Client: What surface does this minibinder cover on its target, a bacterial hydrogenase maturation protease?

Consultant: A patch of helices and loops, where hydrophobic side chains lie among mostly acidic ones. The structures and every effect on binding are computed, reflecting how a prediction judges the interface rather than any measurement.

Client: The target is: MTDKIIGIGNAWRGDDGAGAAVAERLREMGIDAEAQDGDGAELMESWKGCDGAIIIDAAVSGAPPGVVHRFDAAESEIPKRFFRYSSHLFGVAEAVETARLLGRLPKRLIVYGIEGANFNLGSPMSPEVEKAVTETAALIKGELDHA

The starting binder is: PPPRVLGRLRRESRARVARRTAAYREILELLAANGGERGAELYPRVAARFPDMLEAARRTERRFDELERQ

On the binder's first helix, Arg19 forms a salt bridge with target Glu42, and Glu26 with target Lys48, close to the like-charged Glu45. Hypothetically, would Arg19 to Trp plus Glu26 to Trp make binding worse or better?

Consultant: Worse, by prediction. No reliable placement emerges, so I can only suspect that two bulky rings are poor substitutes for charged partners.

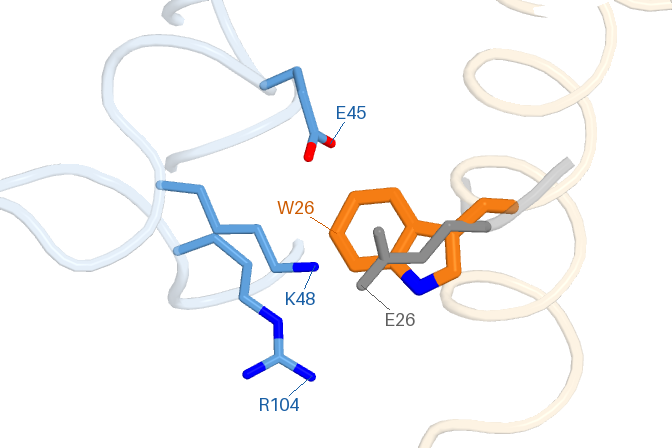
Glu26 to Trp near target Glu45, Lys48 and Arg104, with the old side chain gray, the new orange and target residues blue. The close-ups each come from a single predicted structure, whose polar contacts are dashed; the text follows the consensus of the predictions, so the two can differ.

Client: Binder Ile27 rests against target Ala41 and Met44. Which direction does binding move with Ile27 to Phe?

Consultant: Downward, as modelled. The binder's position becomes uncertain; perhaps the ring is too large for that spot.

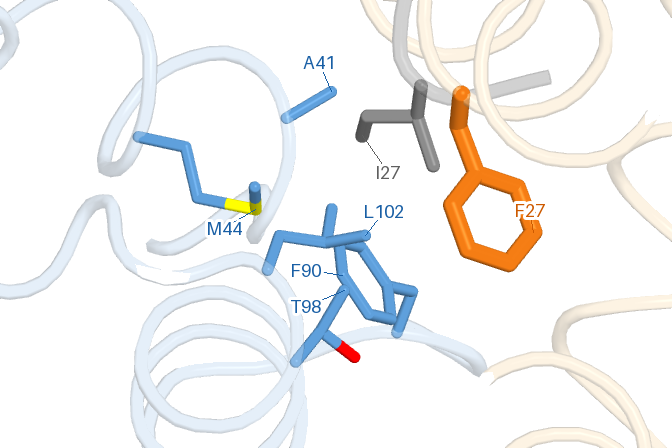
Ile27 to Phe, with target Ala41, Met44 and Phe90.

Client: Arg49, on the binder's second helix, pairs with target Glu77 and Glu97. Is Arg49 to Gly stronger, weaker or unchanged?

Consultant: Predicted to be far stronger, making it the best design so far. Gly49 only grazes target Leu89 and Phe90, but the binder shifts: its Arg20, Ala23 and Leu31 gain packing against target Glu42, Glu45 and Thr98, respectively. Removing the long side chain probably lets the helices settle better.

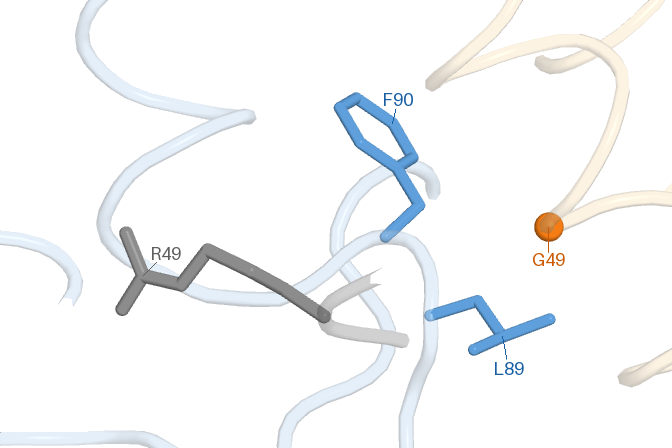
Arg49 to Gly, with the old binder overlaid on the new pose, near target Leu89 and Phe90.

Client: Binder Asp52 touches target Leu89. With Gly49 kept, will the Asp52 to Lys candidate bind worse?

Consultant: No, about equally in the prediction, so Asp stays. Lys also touches Leu89, suggesting that charge matters little here.

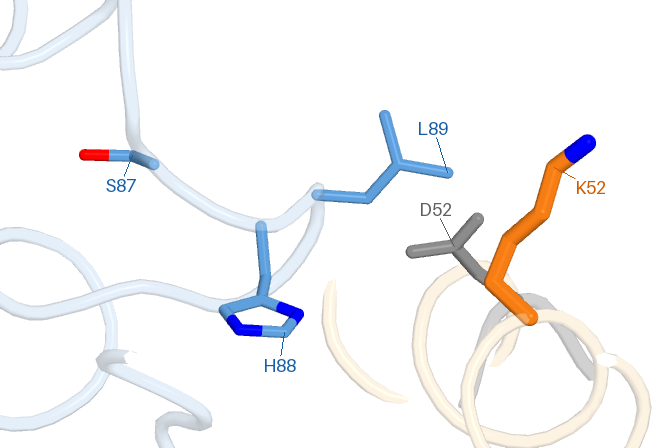
Asp52 to Lys, beside target Ser87, His88 and Leu89.

Client: Binder Tyr24 hydrogen-bonds to target Asp39 and lies against it, Ala41 and Phe90. Would Tyr24 to Gln hurt or help?

Consultant: It hurts predicted binding greatly. Gln merely brushes Ala41, and binder Glu26 loses target Lys48. New contacts elsewhere apparently cannot replace the ring's packing and hydrogen bond.

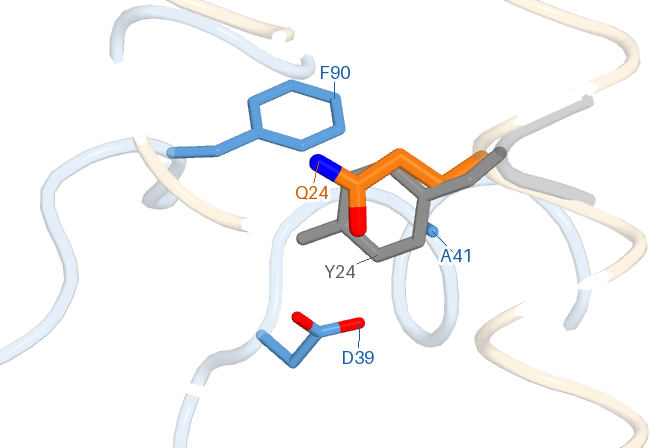
Tyr24 to Gln, with target Asp39, Ala41 and Phe90.

Client: Binder Leu30 contacts target Leu102, and binder Ala48 contacts target Leu89. Where does binding go with Leu30 to Tyr plus Ala48 to Trp?

Consultant: Downward, computationally. Tyr retains Leu102, while Trp hardly engages Leu89. Either ring may fit poorly, but their effects cannot be separated.

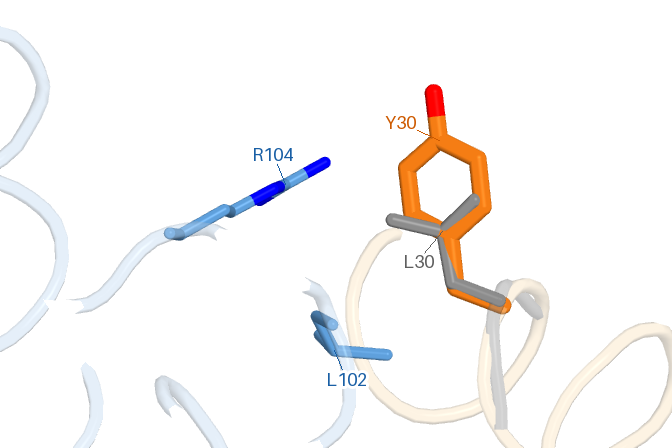
Leu30 to Tyr, near target Leu102 and Arg104.

Client: Binder Arg45 skims target Leu89, Phe90 and Glu94. How would you classify Arg45 to Ile?

Consultant: As a stronger predicted binder, and the edit carries forward. Ile packs against Glu94, and binder Asp52 gains a hydrogen bond to the backbone of target Leu89. A compact hydrophobic side chain may seat this helix better.

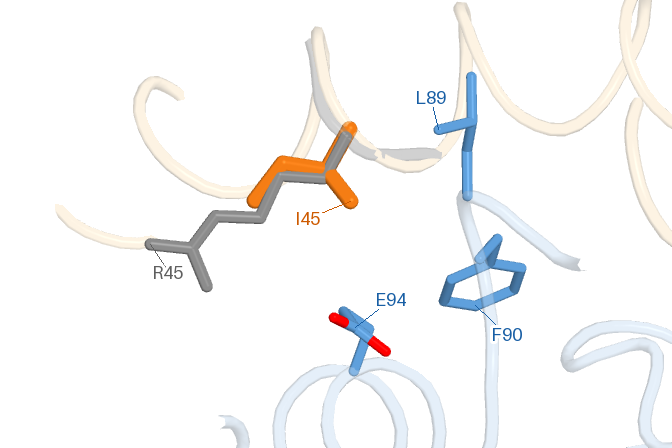
Arg45 to Ile, with target Leu89, Phe90 and Glu94.

Client: Binder Glu26 now pairs with target Lys48 and Arg104, while binder Leu30 still meets target Leu102. Will Glu26 to Val plus Leu30 to Phe bind worse?

Consultant: Yes, it is expected to. Phe keeps Leu102, but Val makes no lasting contact. Losing the salt bridges may outweigh any relief from repulsion by target Glu45, though Phe could contribute.

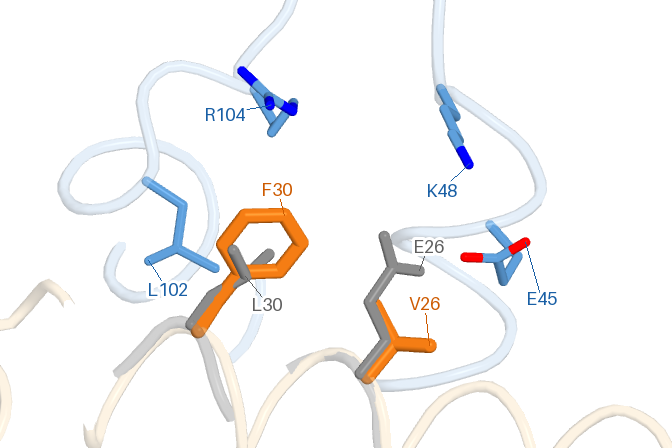
Glu26 to Val and Leu30 to Phe, with target Glu45, Lys48, Leu102 and Arg104.

Client: Binder Gly39 just reaches target Leu101. Would Gly39 to Asn be worse or better?

Consultant: Neither, as modelled, so Gly stays. Asn touches Leu101 just as lightly, which suggests a peripheral position.

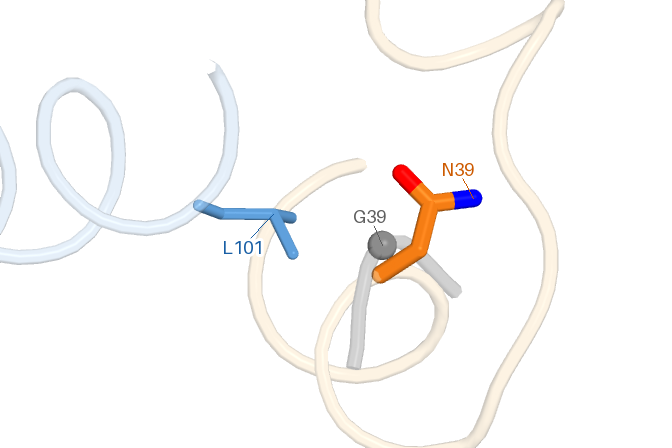
Gly39 to Asn, beside target Leu101.

Client: Gly35, in the binder's loop, grazes target Leu101, and binder Ile45 meets target Glu94. Which way does Gly35 to Phe plus Ile45 to Val move binding?

Consultant: The prediction stays flat, and neither edit is kept. Phe finds no steady partner, while Val preserves the Glu94 contact and seems an adequate substitute.

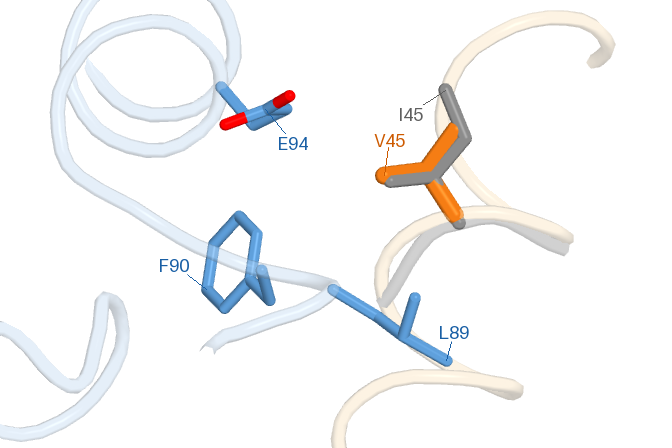
Ile45 to Val, with target Leu89, Phe90 and Glu94.

Client: Binder Arg20 forms salt bridges with target Asp37 and Glu42, and binder Asp52 holds the backbone of target Leu89. Is Arg20 to His plus Asp52 to Leu stronger, weaker or unchanged?

Consultant: Weaker, by prediction. His touches Glu42 and Leu touches Leu89, but those bridges and the hydrogen bond disappear, as does binder Glu26's bridge to target Lys48. Lost polar contacts are a plausible cause, with neither edit singled out.

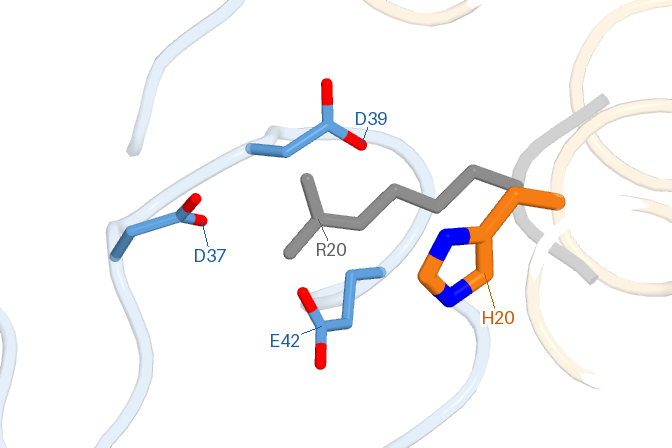
Arg20 to His, near target Asp37, Asp39 and Glu42.

Client: Binder Asn34 has no steady partner, and Asp52 has that backbone bond. Will Asn34 to His plus Asp52 to Gln bind worse?

Consultant: No, it is predicted to bind better and becomes the best design so far. His lies against target Leu101, while Gln hydrogen-bonds to the backbones of both target Ser87 and Leu89. Its extra reach may suit that loop, although the edits arrive together.

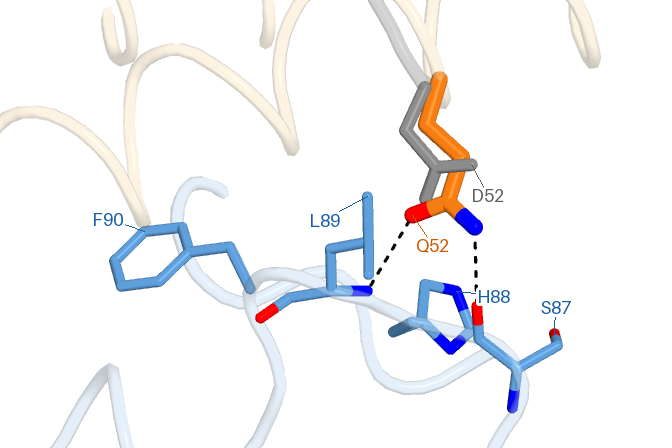
Asp52 to Gln, with target Ser87, His88, Leu89 and Phe90.

Client: Binder Ile27 sits on target Ala41 and Met44, and binder Leu30 on target Leu102. Would Ile27 to Val plus Leu30 to Tyr improve or worsen binding?

Consultant: Worsen it, as computed. Tyr keeps Leu102, but Val loses Ala41, and binder Leu31 and His34 lose their packing. The pair probably disturbs the fit across the hydrophobic patch.

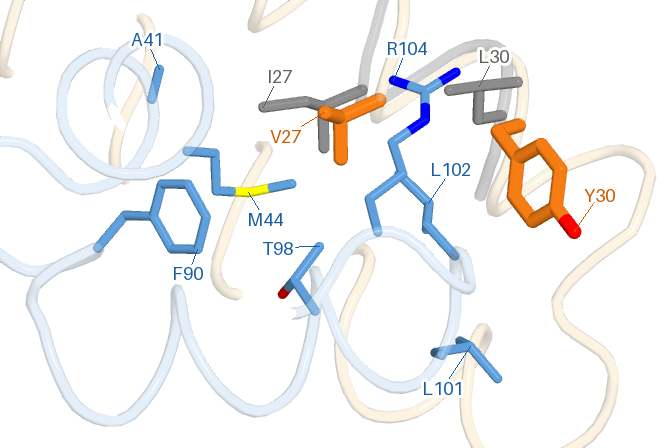
Ile27 to Val and Leu30 to Tyr, with target Ala41, Met44, Thr98 and Leu102.

Client: Binder Leu31 nestles against target Thr98 and Leu102. Where does Leu31 to Gly take binding?

Consultant: Downward, in the prediction. Gly holds neither partner, and binder His34 loses target Leu101. Gly likely leaves a gap and may also loosen the helix.

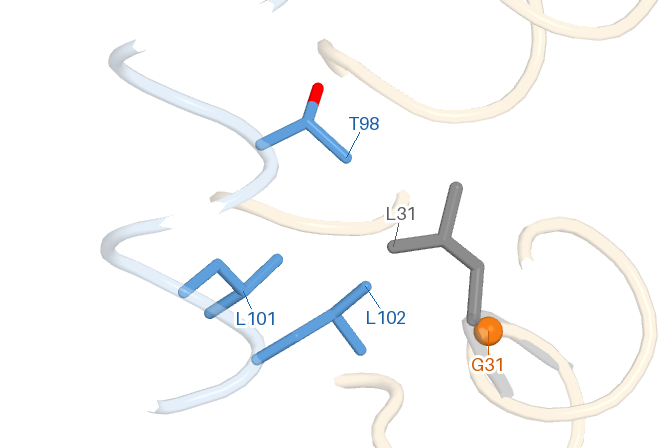
Leu31 to Gly, near target Thr98, Leu101 and Leu102.

Client: Binder Arg20 still bridges to target Asp37 and Glu42. How does Arg20 to Val sort on its own?

Consultant: Under no predicted change, so Arg stays. Val packs against target Ala41 and Glu42, and binder Arg16 takes over a Glu42 bridge as Arg19 loses one. These new contacts may compensate.

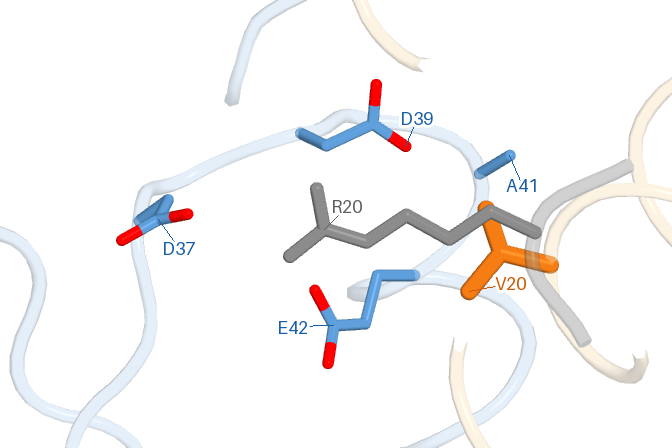
Arg20 to Val, with target Asp37, Asp39, Ala41 and Glu42.

Client: Binder Arg19 pairs with target Glu42 too. Will the Arg19 to His candidate bind worse?

Consultant: No, about equally as modelled, and it is not kept. His leans on target Glu45 instead, so that bridge appears replaceable.

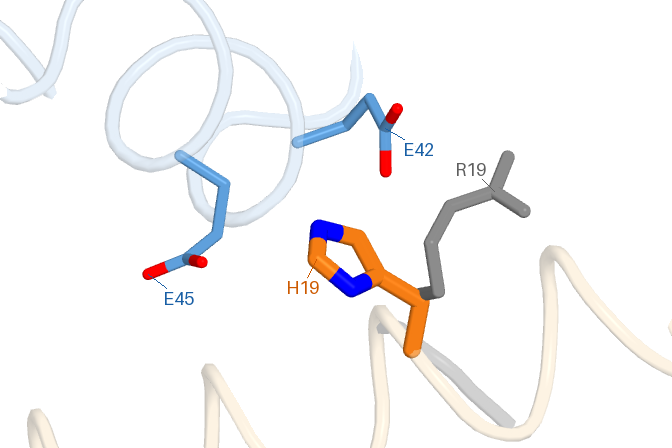
Arg19 to His, beside target Glu42 and Glu45.

Client: Binder His34 rests on target Leu101. Would His34 to Ala be better or worse?

Consultant: Neither, by prediction, so His remains. Ala only brushes target Leu102. The ring seems dispensable, which points to Gln52 as the likelier source of their shared gain.

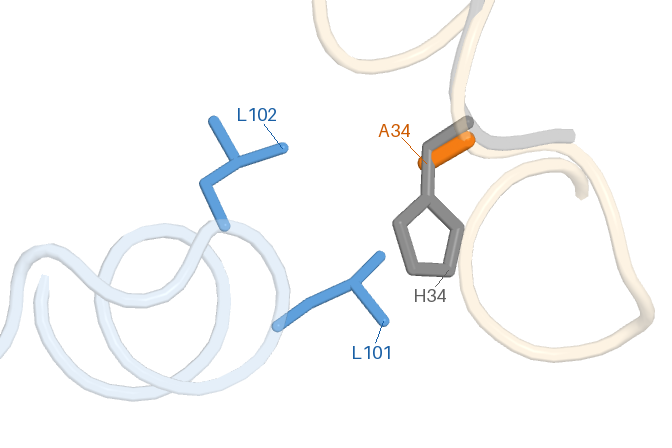
His34 to Ala, near target Leu101 and Leu102.

Client: Binder Tyr24 still engages target Asp39, Ala41 and Phe90. Which direction does binding move with Tyr24 to Val?

Consultant: Sharply downward, as computed. Val scarcely reaches Ala41, and binder Arg19, His34 and Leu42 lose contacts too. Since both polar Gln and hydrophobic Val fall short, the site probably favors tyrosine's combination of ring and hydroxyl.

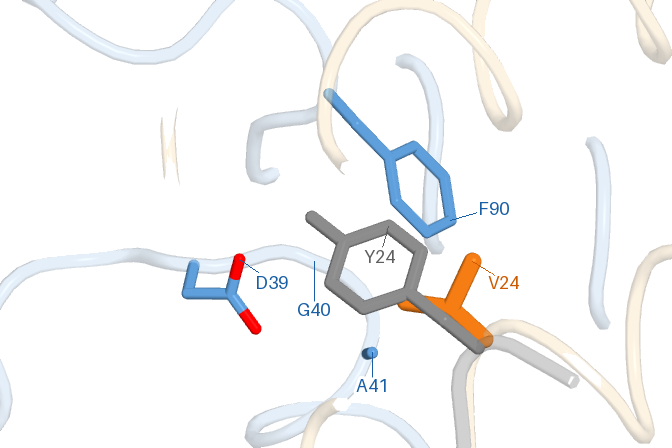
Tyr24 to Val, with target Asp39, Gly40, Ala41 and Phe90.

Client: Which candidate ranks highest overall?

Consultant: The one carrying Asn34 to His, Arg45 to Ile, Arg49 to Gly and Asp52 to Gln. It is predicted to bind far better than the start, with a confidently modelled interface. Its sequence is: PPPRVLGRLRRESRARVARRTAAYREILELLAAHGGERGAELYPIVAAGFPQMLEAARRTERRFDELERQ

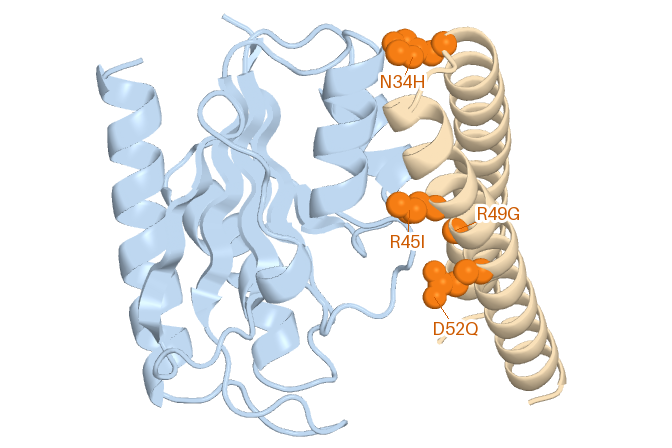
The final complex, with the target pale blue, the binder pale orange and side chains that differ from the start as orange spheres.

Client: So what does this target want from a binder?

Consultant: On the binder's first helix, the predictions favor Tyr24 most clearly, against target Asp39, Ala41 and Phe90. They also favor medium-sized aliphatic side chains: Ile27 on target Ala41 and Met44, and Leu30 and Leu31 around target Leu102. Binder Glu26 complements target Lys48 and Arg104, whereas binder positions 19, 20 and 34 each tolerate some change.

On the second helix, they favor a compact branched residue at 45 against target Glu94, Gly over Arg at 49, and Gln at 52 to reach the target loop's backbone.

They argue against replacing Tyr24, putting Phe at 27 or stripping the side chain from 31. Aromatics at 30 and loss of Glu26 also look unfavorable, though that evidence comes only from paired edits.